Designing an antibody Fv against the sulfur carrier protein ThiS

The target is the sulfur carrier protein ThiS from Moorella: MKVLLNGREEDVPTSVTIEQLLNSKKITPGAVIVVVNSEVVKRELWPDFVIKEQDQVEVIRIVGGG

The starting Fv, with its heavy chain (HC) and light chain (LC) each numbered sequentially, is: VH: QVQLQESGGGLVQPRGSLKLSCAASGFTFSDYNMNWVRQAPGKGLEWVARILNEDSDYATYYADSVRDRFTISRDDSQSMLYLQMNNLKTEDTGIYYCVRFDEPHGAAYWGQGTTLTVSS VL: DIQLTQSPSSLAVSAGEKVTMNCKSSQNLLEKRYGKNLLAWYRQKPGQSPKLLIYWASDRASGVPDRFTGSGSGTDFTLTISSVQAEDLAVYYCKQDYSLTTFGGGTKLEIK

A model of the two together, with the target as the first chain:
Amino acid sequence: MKVLLNGREEDVPTSVTIEQLLNSKKITPGAVIVVVNSEVVKRELWPDFVIKEQDQVEVIRIVGGG
Amino acid sequence: QVQLQESGGGLVQPRGSLKLSCAASGFTFSDYNMNWVRQAPGKGLEWVARILNEDSDYATYYADSVRDRFTISRDDSQSMLYLQMNNLKTEDTGIYYCVRFDEPHGAAYWGQGTTLTVSS
Amino acid sequence: DIQLTQSPSSLAVSAGEKVTMNCKSSQNLLEKRYGKNLLAWYRQKPGQSPKLLIYWASDRASGVPDRFTGSGSGTDFTLTISSVQAEDLAVYYCKQDYSLTTFGGGTKLEIK
Repeated sequence: MKVLLNGREEDVPTSVTIEQLLNSKKITPGAVIVVVNSEVVKRELWPDFVIKEQDQVEVIRIVGGG
Repeated sequence: QVQLQESGGGLVQPRGSLKLSCAASGFTFSDYNMNWVRQAPGKGLEWVARILNEDSDYATYYADSVRDRFTISRDDSQSMLYLQMNNLKTEDTGIYYCVRFDEPHGAAYWGQGTTLTVSS
Repeated sequence: DIQLTQSPSSLAVSAGEKVTMNCKSSQNLLEKRYGKNLLAWYRQKPGQSPKLLIYWASDRASGVPDRFTGSGSGTDFTLTISSVQAEDLAVYYCKQDYSLTTFGGGTKLEIK
């Protein structure tokens, strides 16, 4: 299925979770924020948050505390 | 269980040098940004320095009060954070905390602190 | 540099009373990229290291009781304790992460 990841179109597995997407891109989960369709998804939801077709996903690196 | 343990504090004369250490355990150290925060006796908290994780190329940031005198560094293979302090001043006196800020995920972790006294 | 001014510097209340304390920033703390104010509240009990209470102005950290509420946006922020308990004796600090990191001067809370 197609999603937007940091402004780029990506092919991802159907029913992929945020956690699985981060692992597949080798993105370190400890210092990132994930935004799906302009809404922040908190880390405790990542294992069970299923990304949908055409979702806009942004992965933002944390510099300070927030 | 996340643990941070500072060490290396002591009594130093003005213009002297000292290196602080922080041993980290209970998490993948290389994944996280790390900070030093200090507190002068009877005073408030002051952020000192930050070093980012490997994905952010270990970029460093300093408060103006310590820029060019202090150097933050890390050794990810040993899960250690360091603060090299040079040209110490009496106003550098205080408790120094090793801190992992993880606020976007509802957490922050502080060590118990190590005490630096800069006195003639 | 972003300055944070906390008020009052100290206060004393009886257990069960509502407490409000303020943090004012010299600059707007809203991160537009994800719509969050980069302001946190920490509590430091006597002889202890600080503990995170509130982040993003209004989100409670893990394990923080419901009596602690953060509010405000932009430059003006408030921490409210709806029914103060004896263990709330502490100094409370706000912290910003919009540009580097700075702490406010603290508000000392005493229980009569």

All structures and binding outcomes described here are computed predictions, not measurements.

The first variant carries LC Tyr34→Arg in CDR-L1. Predicted affinity is far lower, and the starting Fv remains the working design. The tyrosine rests against Ile33 and Ile60 of the target, whereas the arginine variant cannot be placed reliably on ThiS. A flexible, charged side chain is probably a poor replacement for an aromatic ring on this hydrophobic patch.

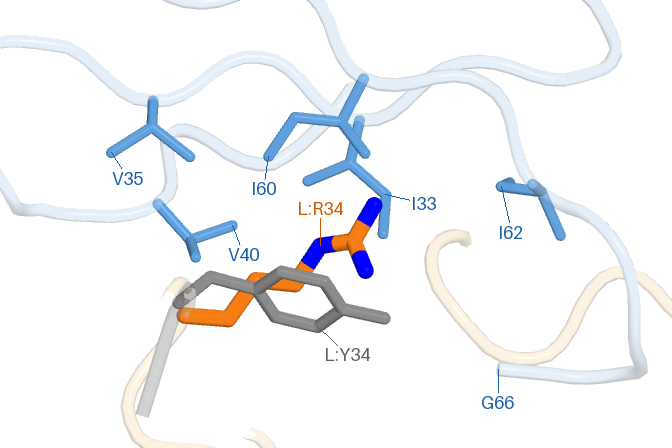
LC Tyr34→Arg is overlaid on the earlier pose near target Ile33, Val40 and Ile60, with the old side chain gray, the new one orange and target residues blue. Throughout, dashed lines are the polar contacts of just the one model drawn; the discussion ignores those that don't recur across predictions.

HC Pro104→His in CDR-H3 is paired with LC Leu38→Ile in CDR-L1. Predicted binding is stronger, and this becomes the working design. The histidine keeps the proline's contacts with target Ile33, Ile62 and Gly66 and adds hydrogen bonds to the backbone of Gly30 and Gly65. Unlike proline, it can donate hydrogen bonds, which plausibly suits the exposed backbone of these glycines. LC Ile38 packs against target Gly66, which leucine only grazes. The salt bridge from HC Asp102 to target Arg43 is lost.

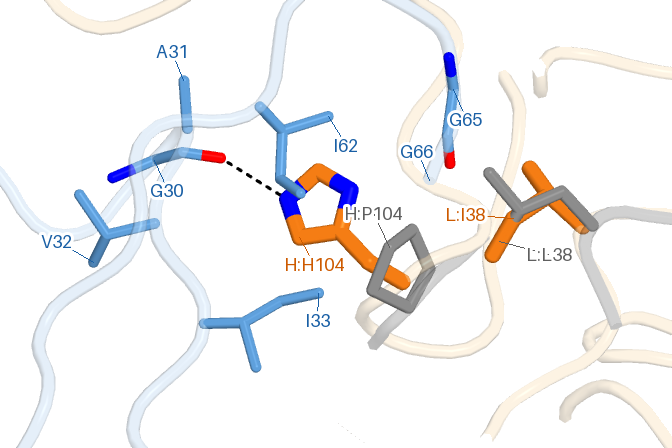
HC Pro104→His and LC Leu38→Ile are shown with target Gly30, Ile33, Ile62, Gly65 and Gly66.

Two CDR-H2 substitutions follow, HC Leu52→Phe and HC Asn53→Leu. The variant is expected to be a much weaker binder and is set aside. Phenylalanine meets target Val63 as leucine does, and position 53 remains at the fringe of the interface. Nearby, however, HC Asn33 loses its hydrogen bond to the backbone of target Ile62, and HC Asp55 loses one to target Thr28. The added hydrophobic bulk may disturb these polar neighbors.

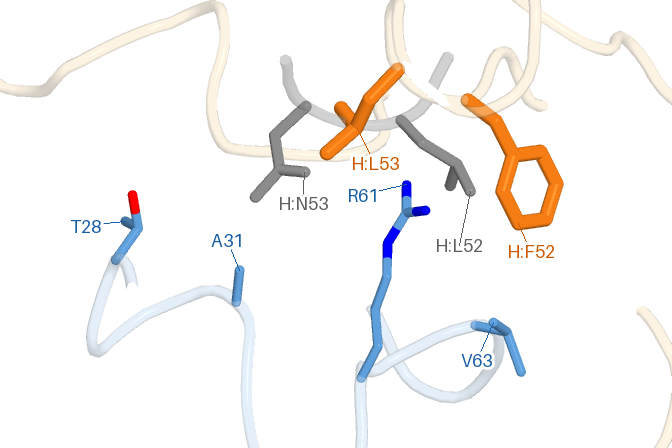
HC Leu52→Phe and HC Asn53→Leu are shown with target Thr28, Ala31, Arg61 and Val63.

Combining HC Asn33→Met in CDR-H1 with HC Arg50→Tyr in CDR-H2 is expected to reduce affinity, so neither is kept. Asparagine hydrogen-bonds to the backbone of target Ile62 and Val63, and arginine to that of Val63. Their replacements merely lie against Gly64, and HC Leu52 and Tyr61 lose their hold on Val63. This stretch of the target seems to need polar partners for its backbone.

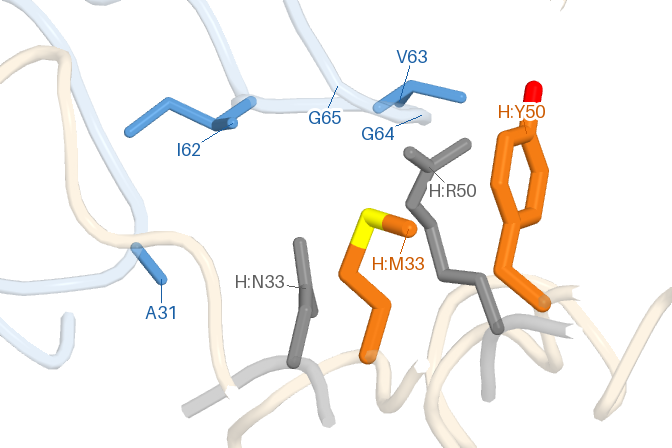
HC Asn33→Met and HC Arg50→Tyr are shown with target Ile62, Val63 and Gly64.

The next variant combines HC Asp31→Tyr and HC Asn33→His in CDR-H1 with HC His105→Val in CDR-H3. Its predicted affinity is higher, and all three enter the working design. Tyrosine extends the contact at target Thr28 to Pro29, a natural partner for an aromatic ring. His33 preserves the hydrogen bond to the Ile62 backbone while packing against target Ala31 and Val63. Valine gives up hydrogen bonds to target Val32 and Arg43 but still touches Arg43, whose salt bridge with HC Asp102 returns. The individual contributions cannot be separated.

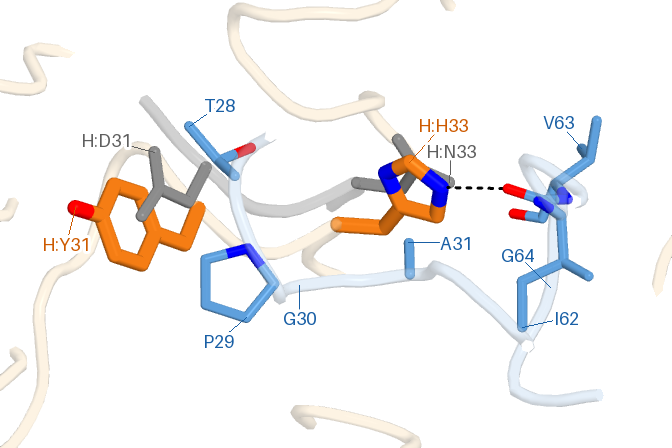
HC Asn33→His and HC Asp31→Tyr are shown with target Thr28, Pro29, Ala31, Ile62 and Val63.

With the framework substitution LC Tyr55→Arg, predicted binding is far weaker, and the tyrosine stays. It both packs against and hydrogen-bonds to target Lys42. The variant has no dependable modelled complex, but removing the ring and hydroxyl while putting a positive charge beside a lysine is a likely cause.

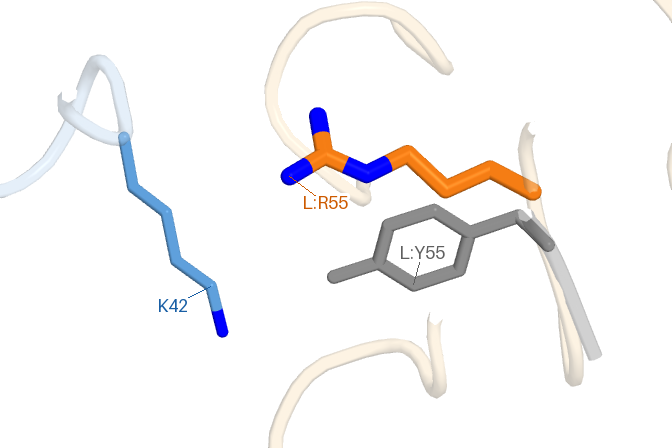
LC Tyr55→Arg is shown with target Lys42.

HC Ser56→Asp in CDR-H2 is expected to enhance affinity and joins the working design. Serine makes no consistent contact with the target, whereas aspartate forms a salt bridge with Arg61. Because this substitution stands alone, the gain can be assigned to it, most likely through the new charge pair. It comes despite the loss of the salt bridge between LC Asp59 and target Lys42.

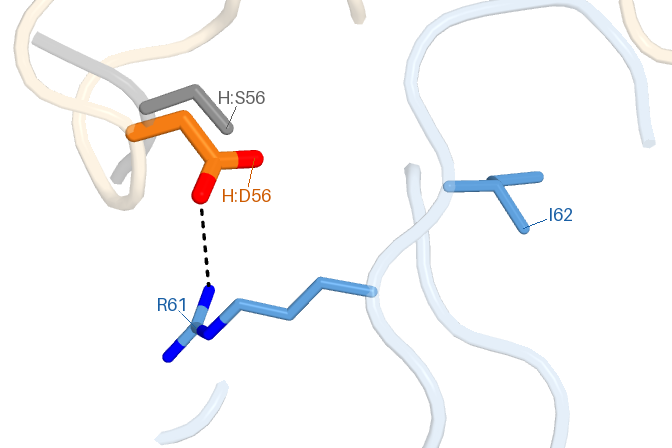
HC Ser56→Asp is shown with target Arg61 and Ile62.

Two reversions, HC Tyr31→Asp and HC Asp56→Ser, are combined with HC Val105→Phe. Predicted affinity is much lower, and the working design is unchanged. The contact with target Pro29 and the salt bridge to Arg61 both disappear, and HC Arg50 lets go of target Val63. Phenylalanine reaches target Gly30 and Trp46 as well as Arg43, but this broader contact evidently does not offset the losses.

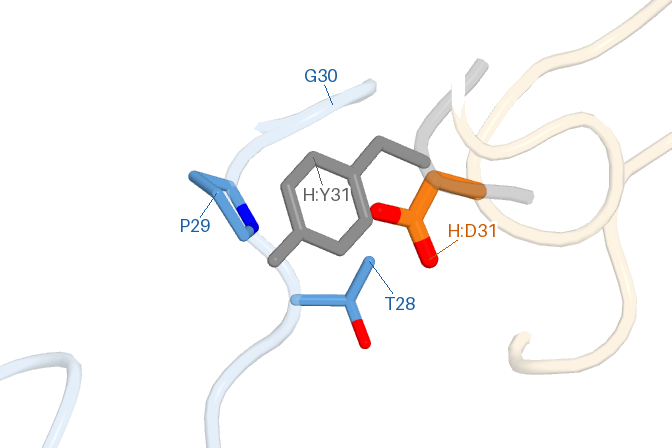
HC Tyr31→Asp is shown with target Thr28, Pro29 and Gly30.

Another variant carries HC Asp56→Ser, HC Phe101→Asn in CDR-H3 and LC Tyr55→Phe. It is expected to be a far weaker binder and is dropped. Its position on the target is too uncertain for contacts to be read. Chemically, it removes the carboxylate that pairs with target Arg61, the hydroxyl suited to Lys42 and a ring that brushes Gly65. Any of these could contribute.

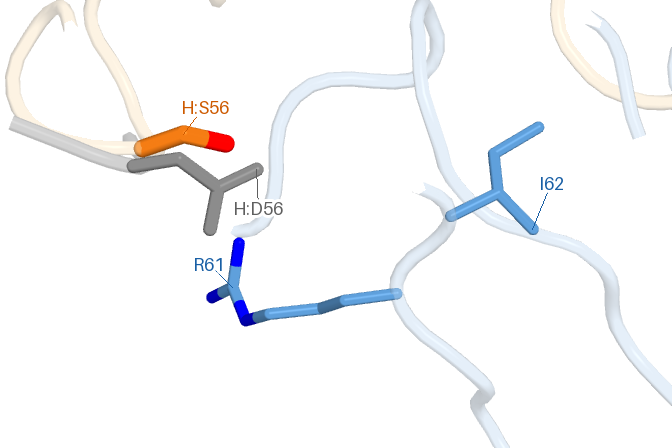
HC Asp56→Ser is overlaid on the earlier pose near target Arg61 and Ile62.

The reversion LC Ile38→Leu leaves predicted affinity about the same, so the working design keeps isoleucine. Both isomers pack against target Gly66 here. This tolerance suggests that the earlier paired gain owes more to HC His104 than to LC Ile38.

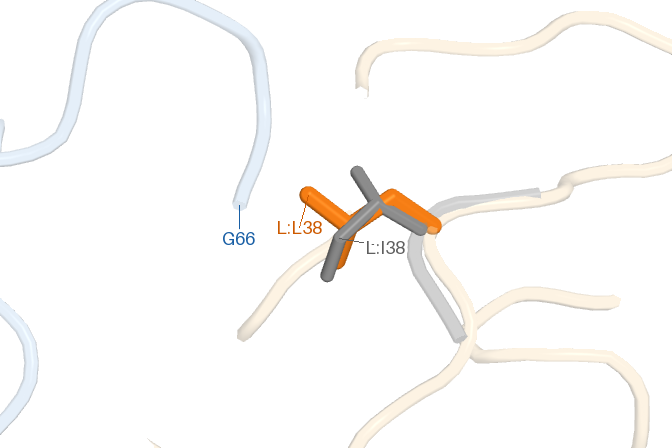
LC Ile38→Leu is shown with target Gly66.

For HC Tyr32→Lys in CDR-H1 together with HC Asp55→Gln in CDR-H2, predicted binding is weaker, and neither is adopted. Glutamine keeps the aspartate's hydrogen bonds to target Thr28 and adds others to Arg61 and the Lys26 backbone. Lysine still touches target Gly30, as tyrosine does, but brings a positive charge close to Arg43, whose salt bridge with HC Asp102 is lost. Repulsion may outweigh the new hydrogen bonds, although the two substitutions are not tested separately.

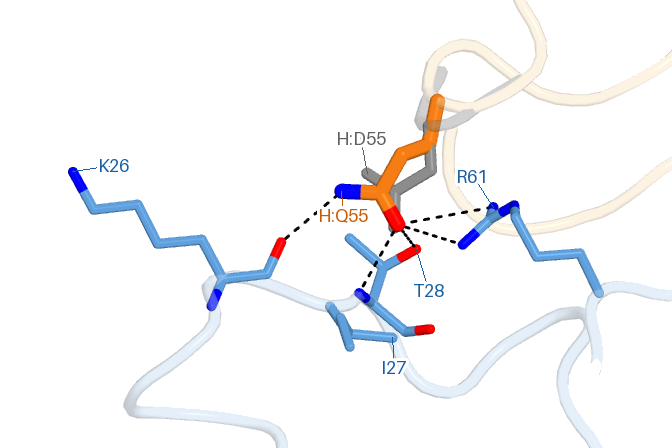
HC Asp55→Gln is shown with target Lys26, Thr28 and Arg61.

When LC Ile38→Leu is paired with LC Ser99→Asp in CDR-L3, predicted affinity is essentially unchanged, and the working design stands. Leucine maintains the contact with target Gly66. Neither serine nor aspartate at position 99 engages the target consistently, so the added charge apparently finds no partner.

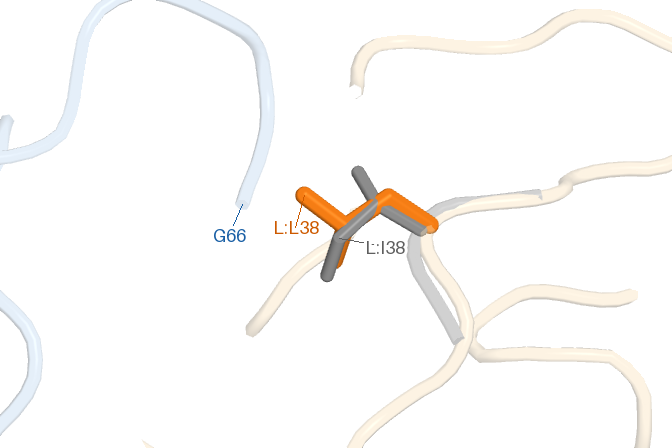
LC Ile38→Leu is shown beside target Gly66.

A variant with LC Asn37→Gln and LC Ile38→Leu, both in CDR-L1, is expected to bind about equally well and is not carried forward. Position 37 makes no lasting target contact with either amide. Leucine touches target Gly66 only lightly, while LC Tyr34 gains a contact with target Ile62, small shifts that seem to matter little.

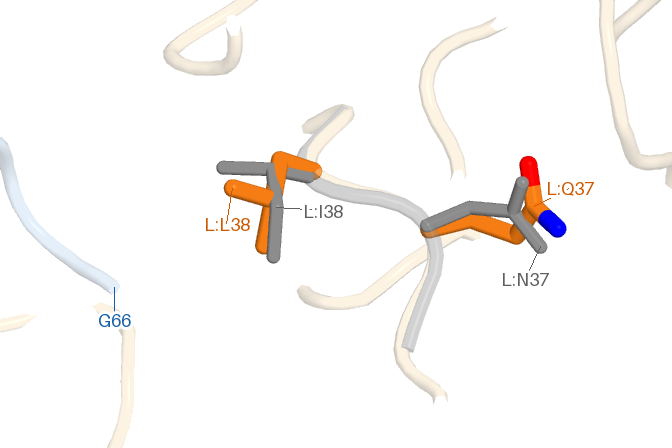
LC Ile38→Leu and LC Asn37→Gln are shown with target Gly66.

Together, HC Tyr31→Val, HC Asn53→Met and HC Val105→Thr are expected to reduce affinity sharply, and all are discarded. Valine reaches target Thr28 but not Pro29. Methionine gains a contact with target Ala31, yet nearby HC Asp55 loses its packing and its backbone hydrogen bond at Thr28. Threonine touches target Arg43 much as valine does. A looser grip around Thr28 and Pro29 is a plausible explanation.

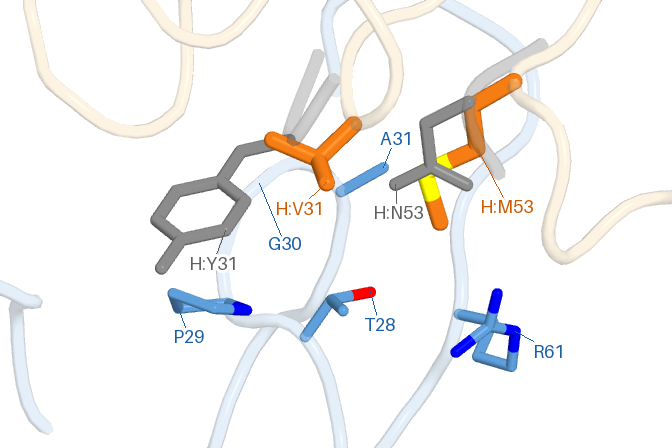
HC Tyr31→Val and HC Asn53→Met are shown with target Thr28, Pro29 and Ala31.

HC Leu52→Lys with HC His104→Ser gives a lower predicted affinity, so the working design is retained. Histidine packs among target Ile33, Ile62, Gly65 and Gly66, whereas serine makes only glancing contacts, probably because it is too small to fill the site. Lysine trades a faint contact with target Val63 for faint ones with Ile62 and Gly64. HC His33 and Arg50 also lose their hydrogen bonds to the target backbone.

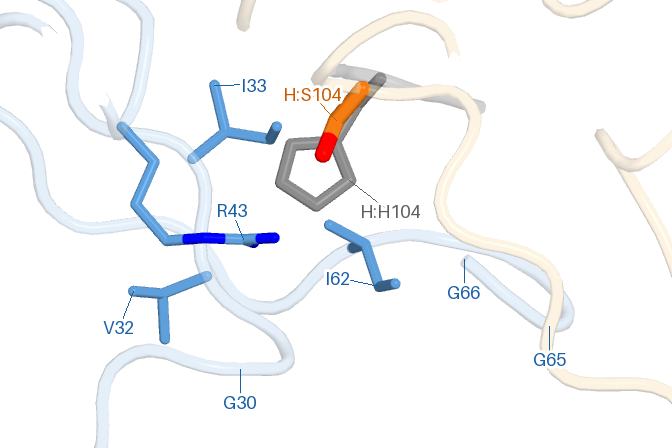
HC His104→Ser is shown with target Ile33, Ile62, Gly65 and Gly66.

With LC Asn37→Gln alone, predicted binding is comparable, and asparagine is kept. Neither side chain settles against the target, so lengthening the amide by a methylene has little to act on.

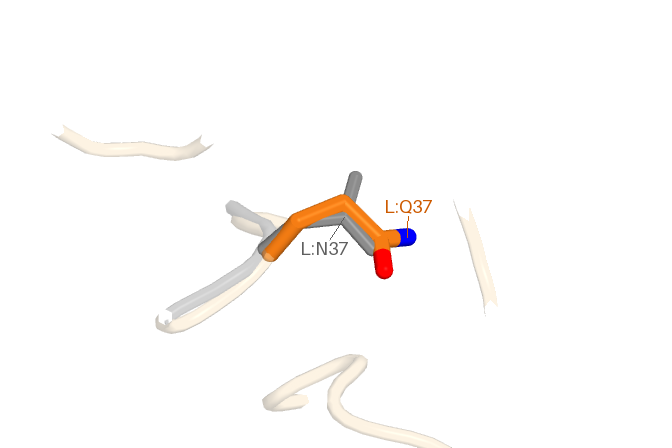
LC Asn37→Gln is shown with no target residue close enough to be drawn.

The best design overall is the working design established by HC Ser56→Asp, which also carries HC Asp31→Tyr, Asn33→His, Pro104→His and His105→Val, and LC Leu38→Ile. Its predicted affinity is far higher than that of the starting Fv, and its interface is modelled with confidence.

Its sequence is: VH: QVQLQESGGGLVQPRGSLKLSCAASGFTFSYYHMNWVRQAPGKGLEWVARILNEDDDYATYYADSVRDRFTISRDDSQSMLYLQMNNLKTEDTGIYYCVRFDEHVGAAYWGQGTTLTVSS VL: DIQLTQSPSSLAVSAGEKVTMNCKSSQNLLEKRYGKNILAWYRQKPGQSPKLLIYWASDRASGVPDRFTGSGSGTDFTLTISSVQAEDLAVYYCKQDYSLTTFGGGTKLEIK

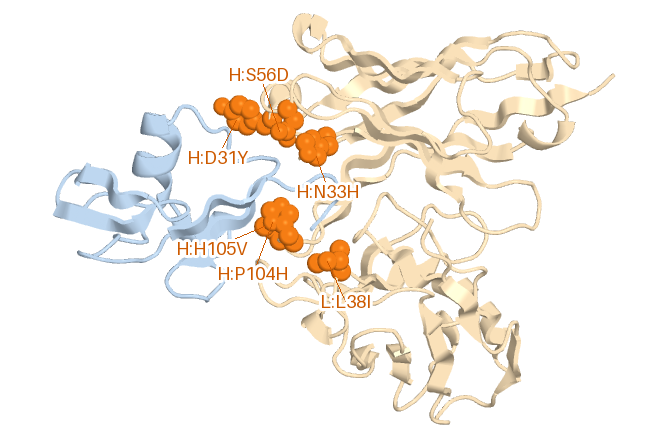
The final complex is shown with the target pale blue, the binder pale orange and the side chains that differ from the start as orange spheres.

The predictions favor a binder that holds the C-terminal stretch of ThiS, Ile62 to Gly66, through both packing and backbone hydrogen bonds. Histidines at HC 33 and 104 and arginine at HC 50 do this, with LC Asp97 bonding to Gly65. Aromatic rings suit the flanking surfaces: LC Tyr34 on target Ile33 and Ile60, HC Tyr31 on Thr28 and Pro29, and LC Tyr55 and Trp56 around Lys42. Aspartates at HC 56 and 102 complement target Arg61 and Arg43, while HC Asp55 hydrogen-bonds to Thr28. Valine suffices at HC 105, and LC 37, 38 and 99 tolerate the changes tried.

The predictions disfavor arginine in place of LC Tyr34 or Tyr55. Less certainly, since these changes come in combinations, they also disfavor added positive charge near target Arg43, smaller side chains at HC 31 and 104, hydrophobic residues at HC 53, and replacements that give up hydrogen bonds to the backbone of target Ile62 and Val63.